Engineer: The target is a GerMN domain-containing protein from Eisenbacteria bacterium: MRRLIPIALLLPLLVGCGNRNLILTIDILSFMDPGSRTVNYGPIPPTPSDTVEVFSDSLNLLQGVSDVTRVMSASLDVAASFDNTSGAATGEVLIYFAAADSANPFTTTPIASIPFQLLAGQITNVSTHIEASPALAEVLTHDRAKVGLRIIFNGTSFPILGTETLTKLTATVIMKKDL

The starting design is a 75-residue minibinder: MVEQPVKYKDDDGNEKRFKITLEKKNKKELYELAAAVMKIAAYAFKDDIEKNREKAMSVLISTAKEIKEKIDKLN

Folding the sequences together gives this model.
Amino acid sequence: MRRLIPIALLLPLLVGCGNRNLILTIDILSFMDPGSRTVNYGPIPPTPSDTVEVFSDSLNLLQGVSDVTRVMSASLDVAASFDNTSGAATGEVLIYFAAADSANPFTTTPIASIPFQLLAGQITNVSTHIEASPALAEVLTHDRAKVGLRIIFNGTSFPILGTETLTKLTATVIMKKDL
Amino acid sequence: MVEQPVKYKDDDGNEKRFKITLEKKNKKELYELAAAVMKIAAYAFKDDIEKNREKAMSVLISTAKEIKEKIDKLN
């Protein structure tokens, strides 16, 4: 009779424990203008859906990092708070990173998507963690970047009115230095 | 393991933040990684160096000194 479950599969907990040399944890919100962190939405009238878009100025995040180190992976922690005064909706928050010279960062594939559900007069907090994003790692090797936010509202009660605030946007970048 | 927060408050009162984590077992490699990371930090503050070199360089130098002191204290 088998006396133990071989949970040797628990060894996946060592994922990301490999040969790390340098970890950079970047509070991206702290590099953004305060106005770029907050979106006042609405009043949104009855519609099948509505979209709000905001993007940052050009940011120096990891400009020149590829001259010094190799980026092995990047992860992202995202959180947002909705202070929804009226209306009800479901939807998603989409985060985009693009090269600073991009005319429209919203034509790229979003790095993160955070679903939400809003009720009138309620504060709703949402968050997600994006692990080992090759797209984020690639964007971070460019000189300057822009951060874009897109909020899609699928309303069920109108008008929809409130404020969305990014409360966390933190990149964790694992790098190696060839010594 | 050495962890070093970096904070820079610009002339407008906005504070930029990141954290450096160096993961190696021997001091020689830690000093070499520290040198590499300080170049990355200088790039992150490039605009701030152009606006107020004295203040930005003071933060970078202080950061480098603090990292070195933490490495010096390791066994």

Where do they meet?

Analyst: All structures and outcomes here are computed, not measured. The binder's second strand pairs with a target strand, making backbone hydrogen bonds to target Ile23, Thr25 and Asp27. Its first helix lies against a largely hydrophobic surface that includes target Leu22, Val68 and Met175, and reaches the target loop around Asn60.

Engineer: What does Ala44Gly do in that helix?

Analyst: Ala44 only grazes target Phe31, Asn60 and Leu61. The mutant is predicted to bind worse. Glycine keeps just a faint contact with Asn60, the binder shifts, and several contacts along its strand disappear. Losing the methyl group probably loosens both the helix and its fit.

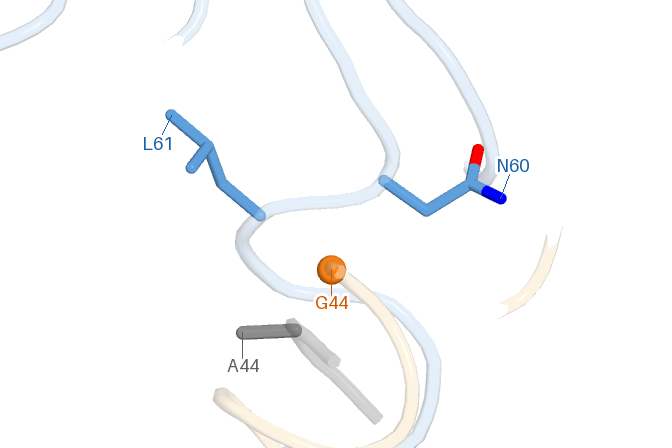
Ala44Gly, with the old side chain in gray, the new residue in orange, and target Asn60 and Leu61 in blue. The close-ups each come from a single predicted structure, whose polar contacts are dashed; the discussion ignores those that don't recur across predictions.

Engineer: And Tyr43Asn, next door?

Analyst: Tyr43 rests against target Gln63 and Gly64. Predicted binding is stronger, and this becomes the parent sequence. Asn43 hydrogen-bonds to the backbone of Gln63, while its own backbone bonds to target Asn60. A compact polar residue may suit this loop better than a bulky ring.

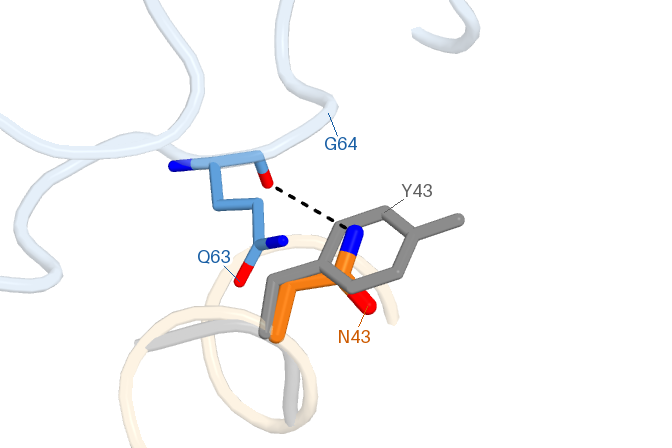
Tyr43Asn beside target Gln63 and Gly64, with the old binder overlaid on the new pose.

Engineer: How about Lys16His, on the strand?

Analyst: Lys16 lies against target Phe31. With histidine, predicted binding is far weaker. It keeps that contact and adds a hydrogen bond to the backbone of target Ser30, but binder Asp47 loses its salt bridge to target Arg144. The local gain may come at the expense of the wider fit.

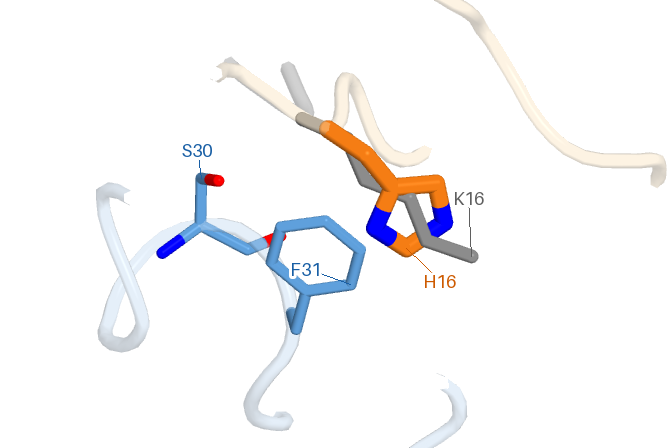
Lys16His with target Ser30 and Phe31.

Engineer: What happens with Ala44Leu?

Analyst: Alanine, again, scarcely reaches target Phe31, Asn60 and Leu61. This mutant is predicted to bind better, so the edit joins Tyr43Asn in the parent sequence. Leu44 nestles against Phe31 and Leu61, apparently filling hydrophobic space that alanine and glycine leave empty.

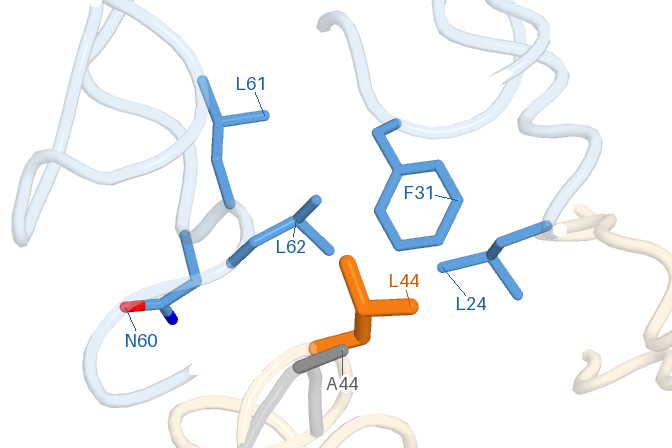
Ala44Leu among target Leu24, Phe31, Asn60, Leu61 and Leu62.

Engineer: And Ile40Tyr, a helical turn away?

Analyst: Ile40 contacts target Val65 and Met175. Predicted binding weakens. Tyrosine reaches target Leu24, Leu61, Leu62 and Val65 and hydrogen-bonds to the Leu61 backbone, but it gives up Met175, and binder Phe18 comes off Leu24. The larger ring may disturb neighboring packing.

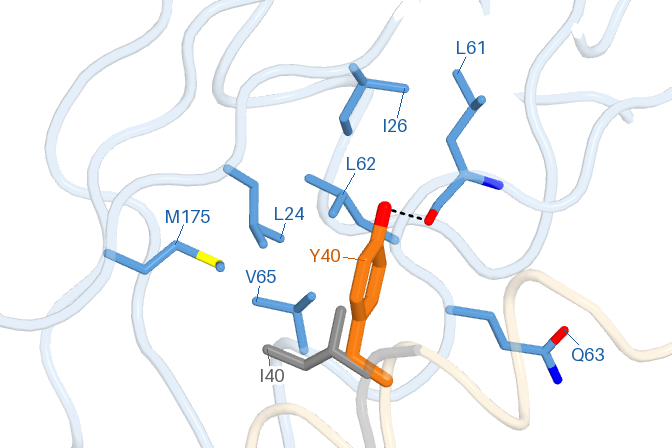
Ile40Tyr with target residues including Leu24, Leu61, Leu62, Val65 and Met175.

Engineer: What about Lys46Ser?

Analyst: Lys46, on the helix, just brushes target Asn60. Predicted binding is about the same, so lysine stays. Serine forms a hydrogen bond to Asn60 while binder Asp47 loses one, which looks like an even trade.

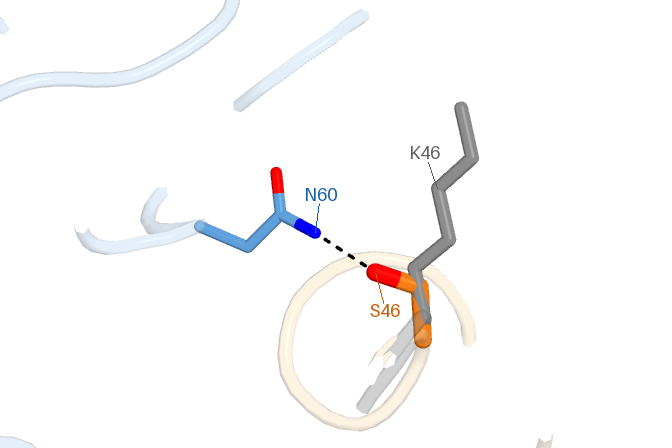
Lys46Ser beside target Asn60.

Engineer: Back on the strand, how does Phe18Lys fare?

Analyst: Phe18 sits against target Leu24 and Ile26. The mutant is predicted to bind far worse. Its placement on the target is too uncertain to describe contacts, but burying a charge against those hydrophobic residues would likely be costly.

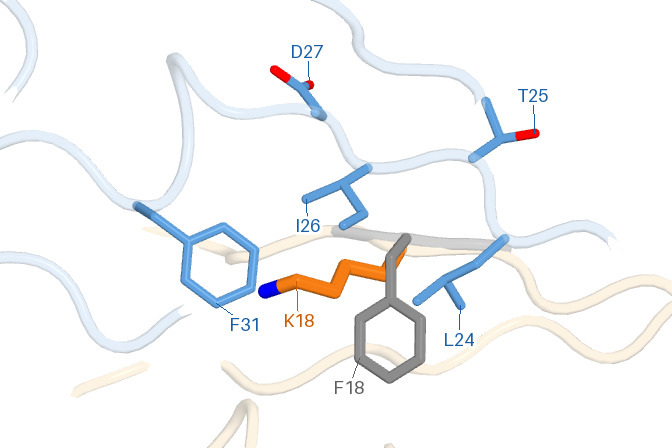
Phe18Lys overlaid on the parent sequence's pose, near target Leu24, Ile26 and Phe31.

Engineer: And Leu33Tyr, in the helix?

Analyst: Leu33 touches target Asn21 and Lys177. Predicted binding hardly moves, and leucine is retained. Tyrosine contacts target Leu22 and Lys177 and hydrogen-bonds to the backbones of target Arg20 and Lys177. Those bonds may merely replace bonds to water.

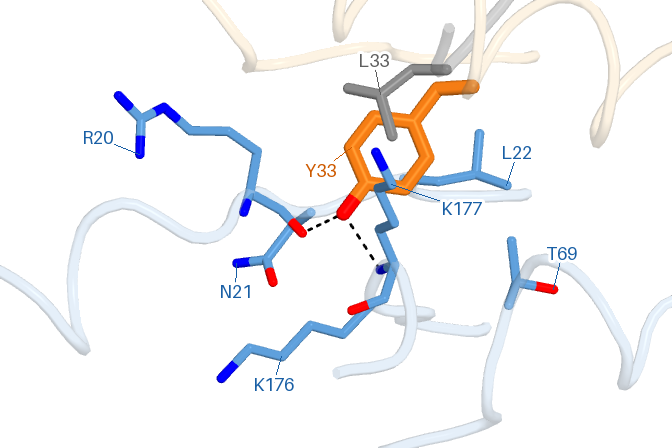
Leu33Tyr with target residues including Arg20, Asn21, Leu22 and Lys177.

Engineer: What does Lys16Tyr do?

Analyst: It replaces the lysine lying on target Phe31, and predicted binding is much weaker. Tyrosine contacts target Ser30 and Phe31, but binder Phe45 loses its own contact with Phe31. A new salt bridge between binder Lys39 and target Asp67 does not compensate. Taken with histidine, this suggests the position needs lysine's flexibility or charge.

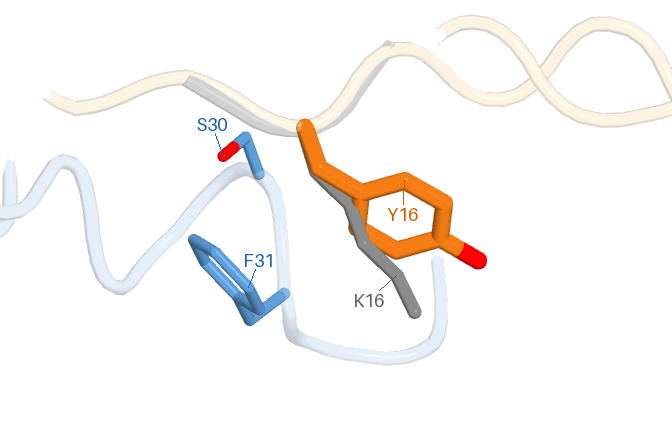
Lys16Tyr with target Ser30 and Phe31.

Engineer: Suppose Phe18Leu and Val37Ala come together?

Analyst: Phe18 covers target Leu24 and Ile26, while Val37, on the helix, meets target Leu22. The double mutant is predicted to bind better and becomes the parent sequence. Leu18 only skims target Leu24, Thr25, Ile26 and Phe31, and Ala37 still meets Leu22. The contacts do not explain the gain, and neither edit can be credited alone.

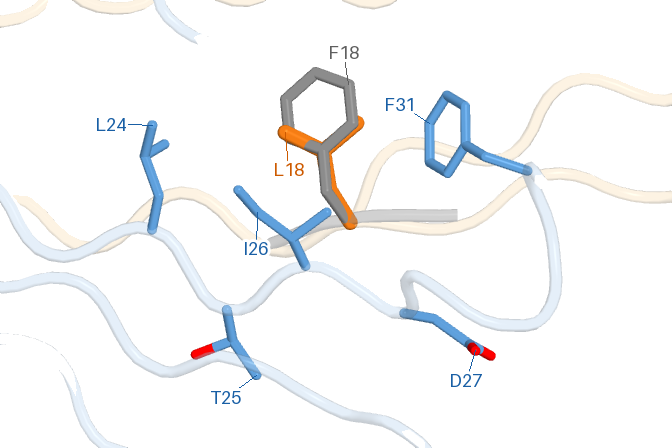
Phe18Leu near target Leu24, Thr25, Ile26, Asp27 and Phe31.

Engineer: How about Glu15Val?

Analyst: Glu15, on the strand, has only a glancing contact with target Ser30. Predicted binding is essentially unchanged, so the edit is dropped. Valine is similarly remote, probably too peripheral to matter.

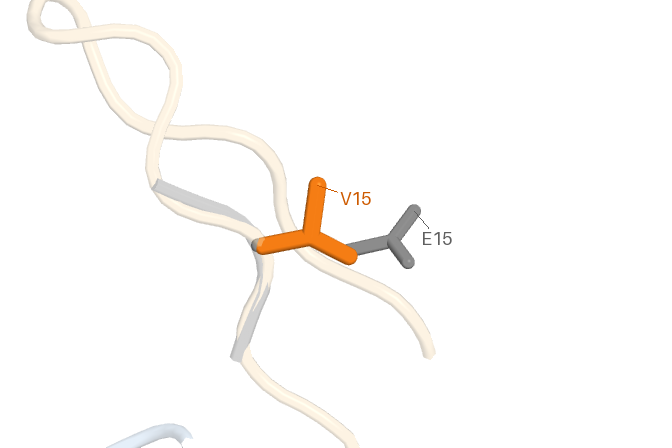
Glu15Val, with no target residue near enough to draw.

Engineer: And Thr21Ile?

Analyst: Thr21 pairs with target Ile23 through a backbone hydrogen bond. The mutant is predicted to bind about as well as the parent sequence, which stands. Isoleucine keeps the bond and adds packing against Ile23, so the backbone pairing seems to be what counts here.

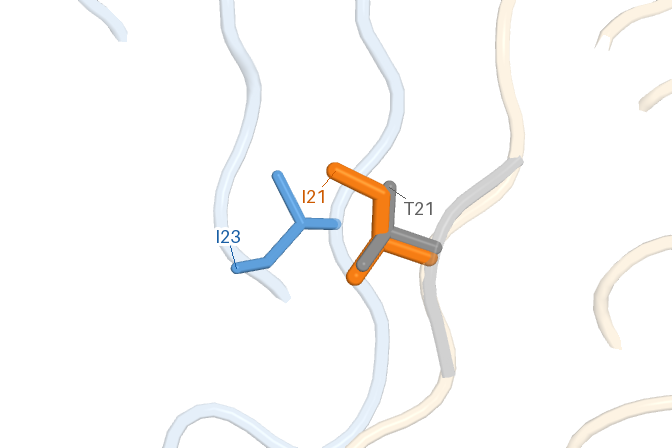
Thr21Ile beside target Ile23.

Engineer: What comes of Ala37Met?

Analyst: Ala37 touches target Leu22. Predicted binding stays level, and alanine remains. Methionine reaches target Leu24 and Met175 as well as Leu22, but binder Ile20 and Ile40 both lose Leu24. It appears to take over packing that its neighbors already supply.

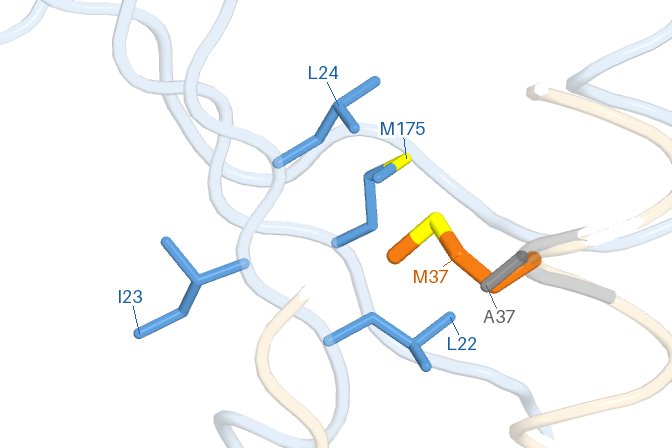
Ala37Met among target Leu22, Ile23, Leu24 and Met175.

Engineer: What about Arg17Thr with Lys24Gly?

Analyst: Arg17, on the strand, forms a salt bridge with target Asp27, and its backbone bonds to both Asp27 and target Ser30. Lys24, in a binder loop, hydrogen-bonds to the backbone of target Gly18. The pair makes little difference to predicted binding and is not kept. Thr17 preserves the backbone bonds and swaps the salt bridge for a hydrogen bond, while Gly24 merely grazes target Asn19. Neither positive charge seems essential, though the edits could offset each other.

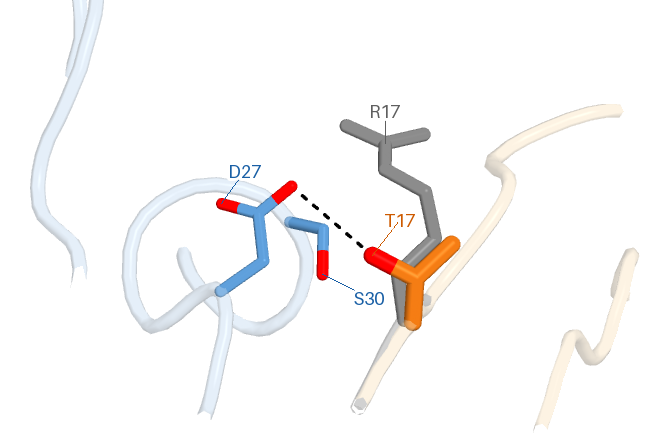
Arg17Thr with target Asp27 and Ser30.

Engineer: And Asp47Gln, on the helix?

Analyst: Asp47 has a hydrogen bond to target Asn60 and a salt bridge to target Arg144. Predicted binding is similar, and aspartate stays. Glutamine makes only faint contact with those residues and target Ser58. The polar links probably contribute little, so losing the salt bridge is unlikely to explain Lys16His by itself.

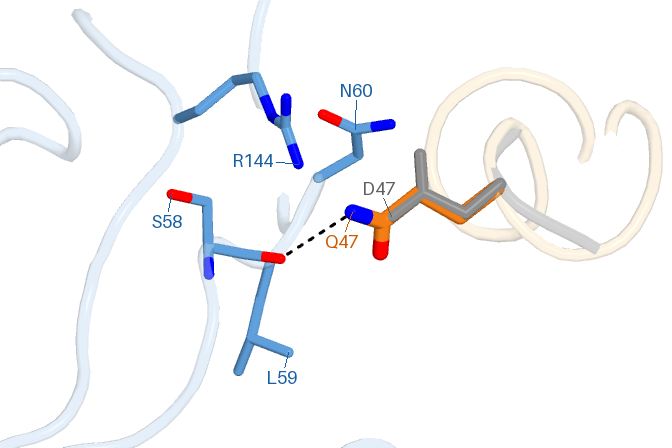
Asp47Gln near target Ser58, Asn60 and Arg144, with the old binder overlaid on the new pose.

Engineer: How do Leu33Phe and Leu44His fare together?

Analyst: In the parent sequence, Leu33 contacts target Lys177, and Leu44 contacts target Leu61 and Leu62. The mutant is predicted to bind worse. Phe33 spreads over target Asn21, Leu22, Lys176 and Lys177. His44 touches target Phe31 and Leu61 and hydrogen-bonds to the backbones of target Asn60 and Leu61. A polar ring in leucine's hydrophobic niche is a plausible cause, but the two effects cannot be separated.

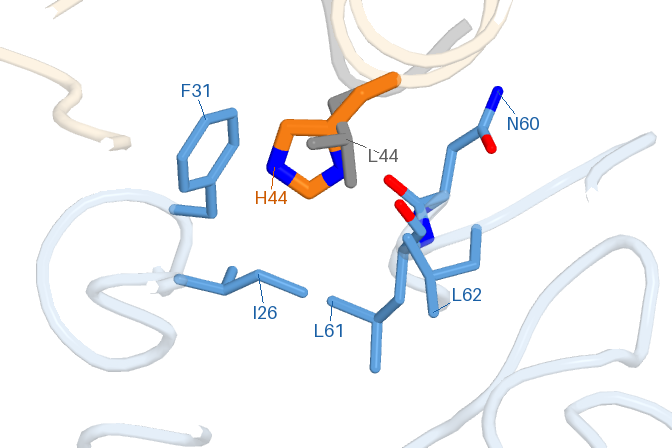
Leu44His among target Ile26, Phe31, Asn60, Leu61 and Leu62.

Engineer: Which design is best overall?

Analyst: The one carrying Phe18Leu, Val37Ala, Tyr43Asn and Ala44Leu. It is predicted to bind far better than the starting design, with a confidently modelled interface.

Its sequence is: MVEQPVKYKDDDGNEKRLKITLEKKNKKELYELAAAAMKIAANLFKDDIEKNREKAMSVLISTAKEIKEKIDKLN

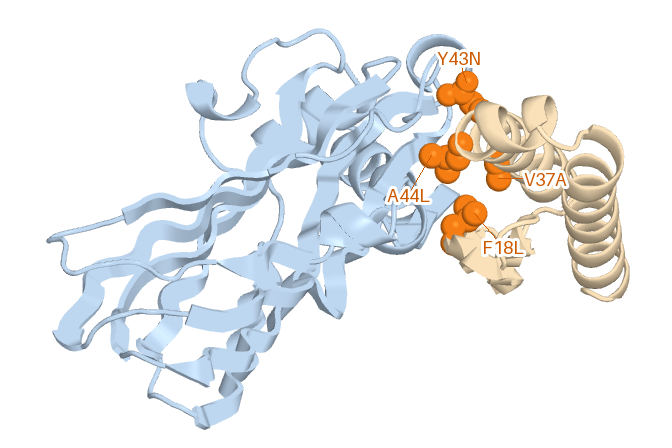
The final complex, with the target in pale blue, the binder in pale orange, and side chains that differ from the start as orange spheres.

Engineer: So what does this target want from a binder?

Analyst: The predictions favor backbone pairing through binder positions 17, 19 and 21, with hydrophobic packing alongside. On the helix, they favor leucine at 44 against target Leu61 and Leu62, isoleucine at 40 against target Leu24 and Met175, and a small polar asparagine at 43 to bond with the target loop's backbone. They also prefer lysine at 16 against target Phe31, and leucine at 18 combined with alanine at 37.

Binder positions 15, 21, 33, 46 and 47 tolerate the single edits tried, and extra contacts alone do not ensure stronger predicted binding. The predictions argue against rings at 16, a positive charge at 18, tyrosine at 40 and glycine at 44.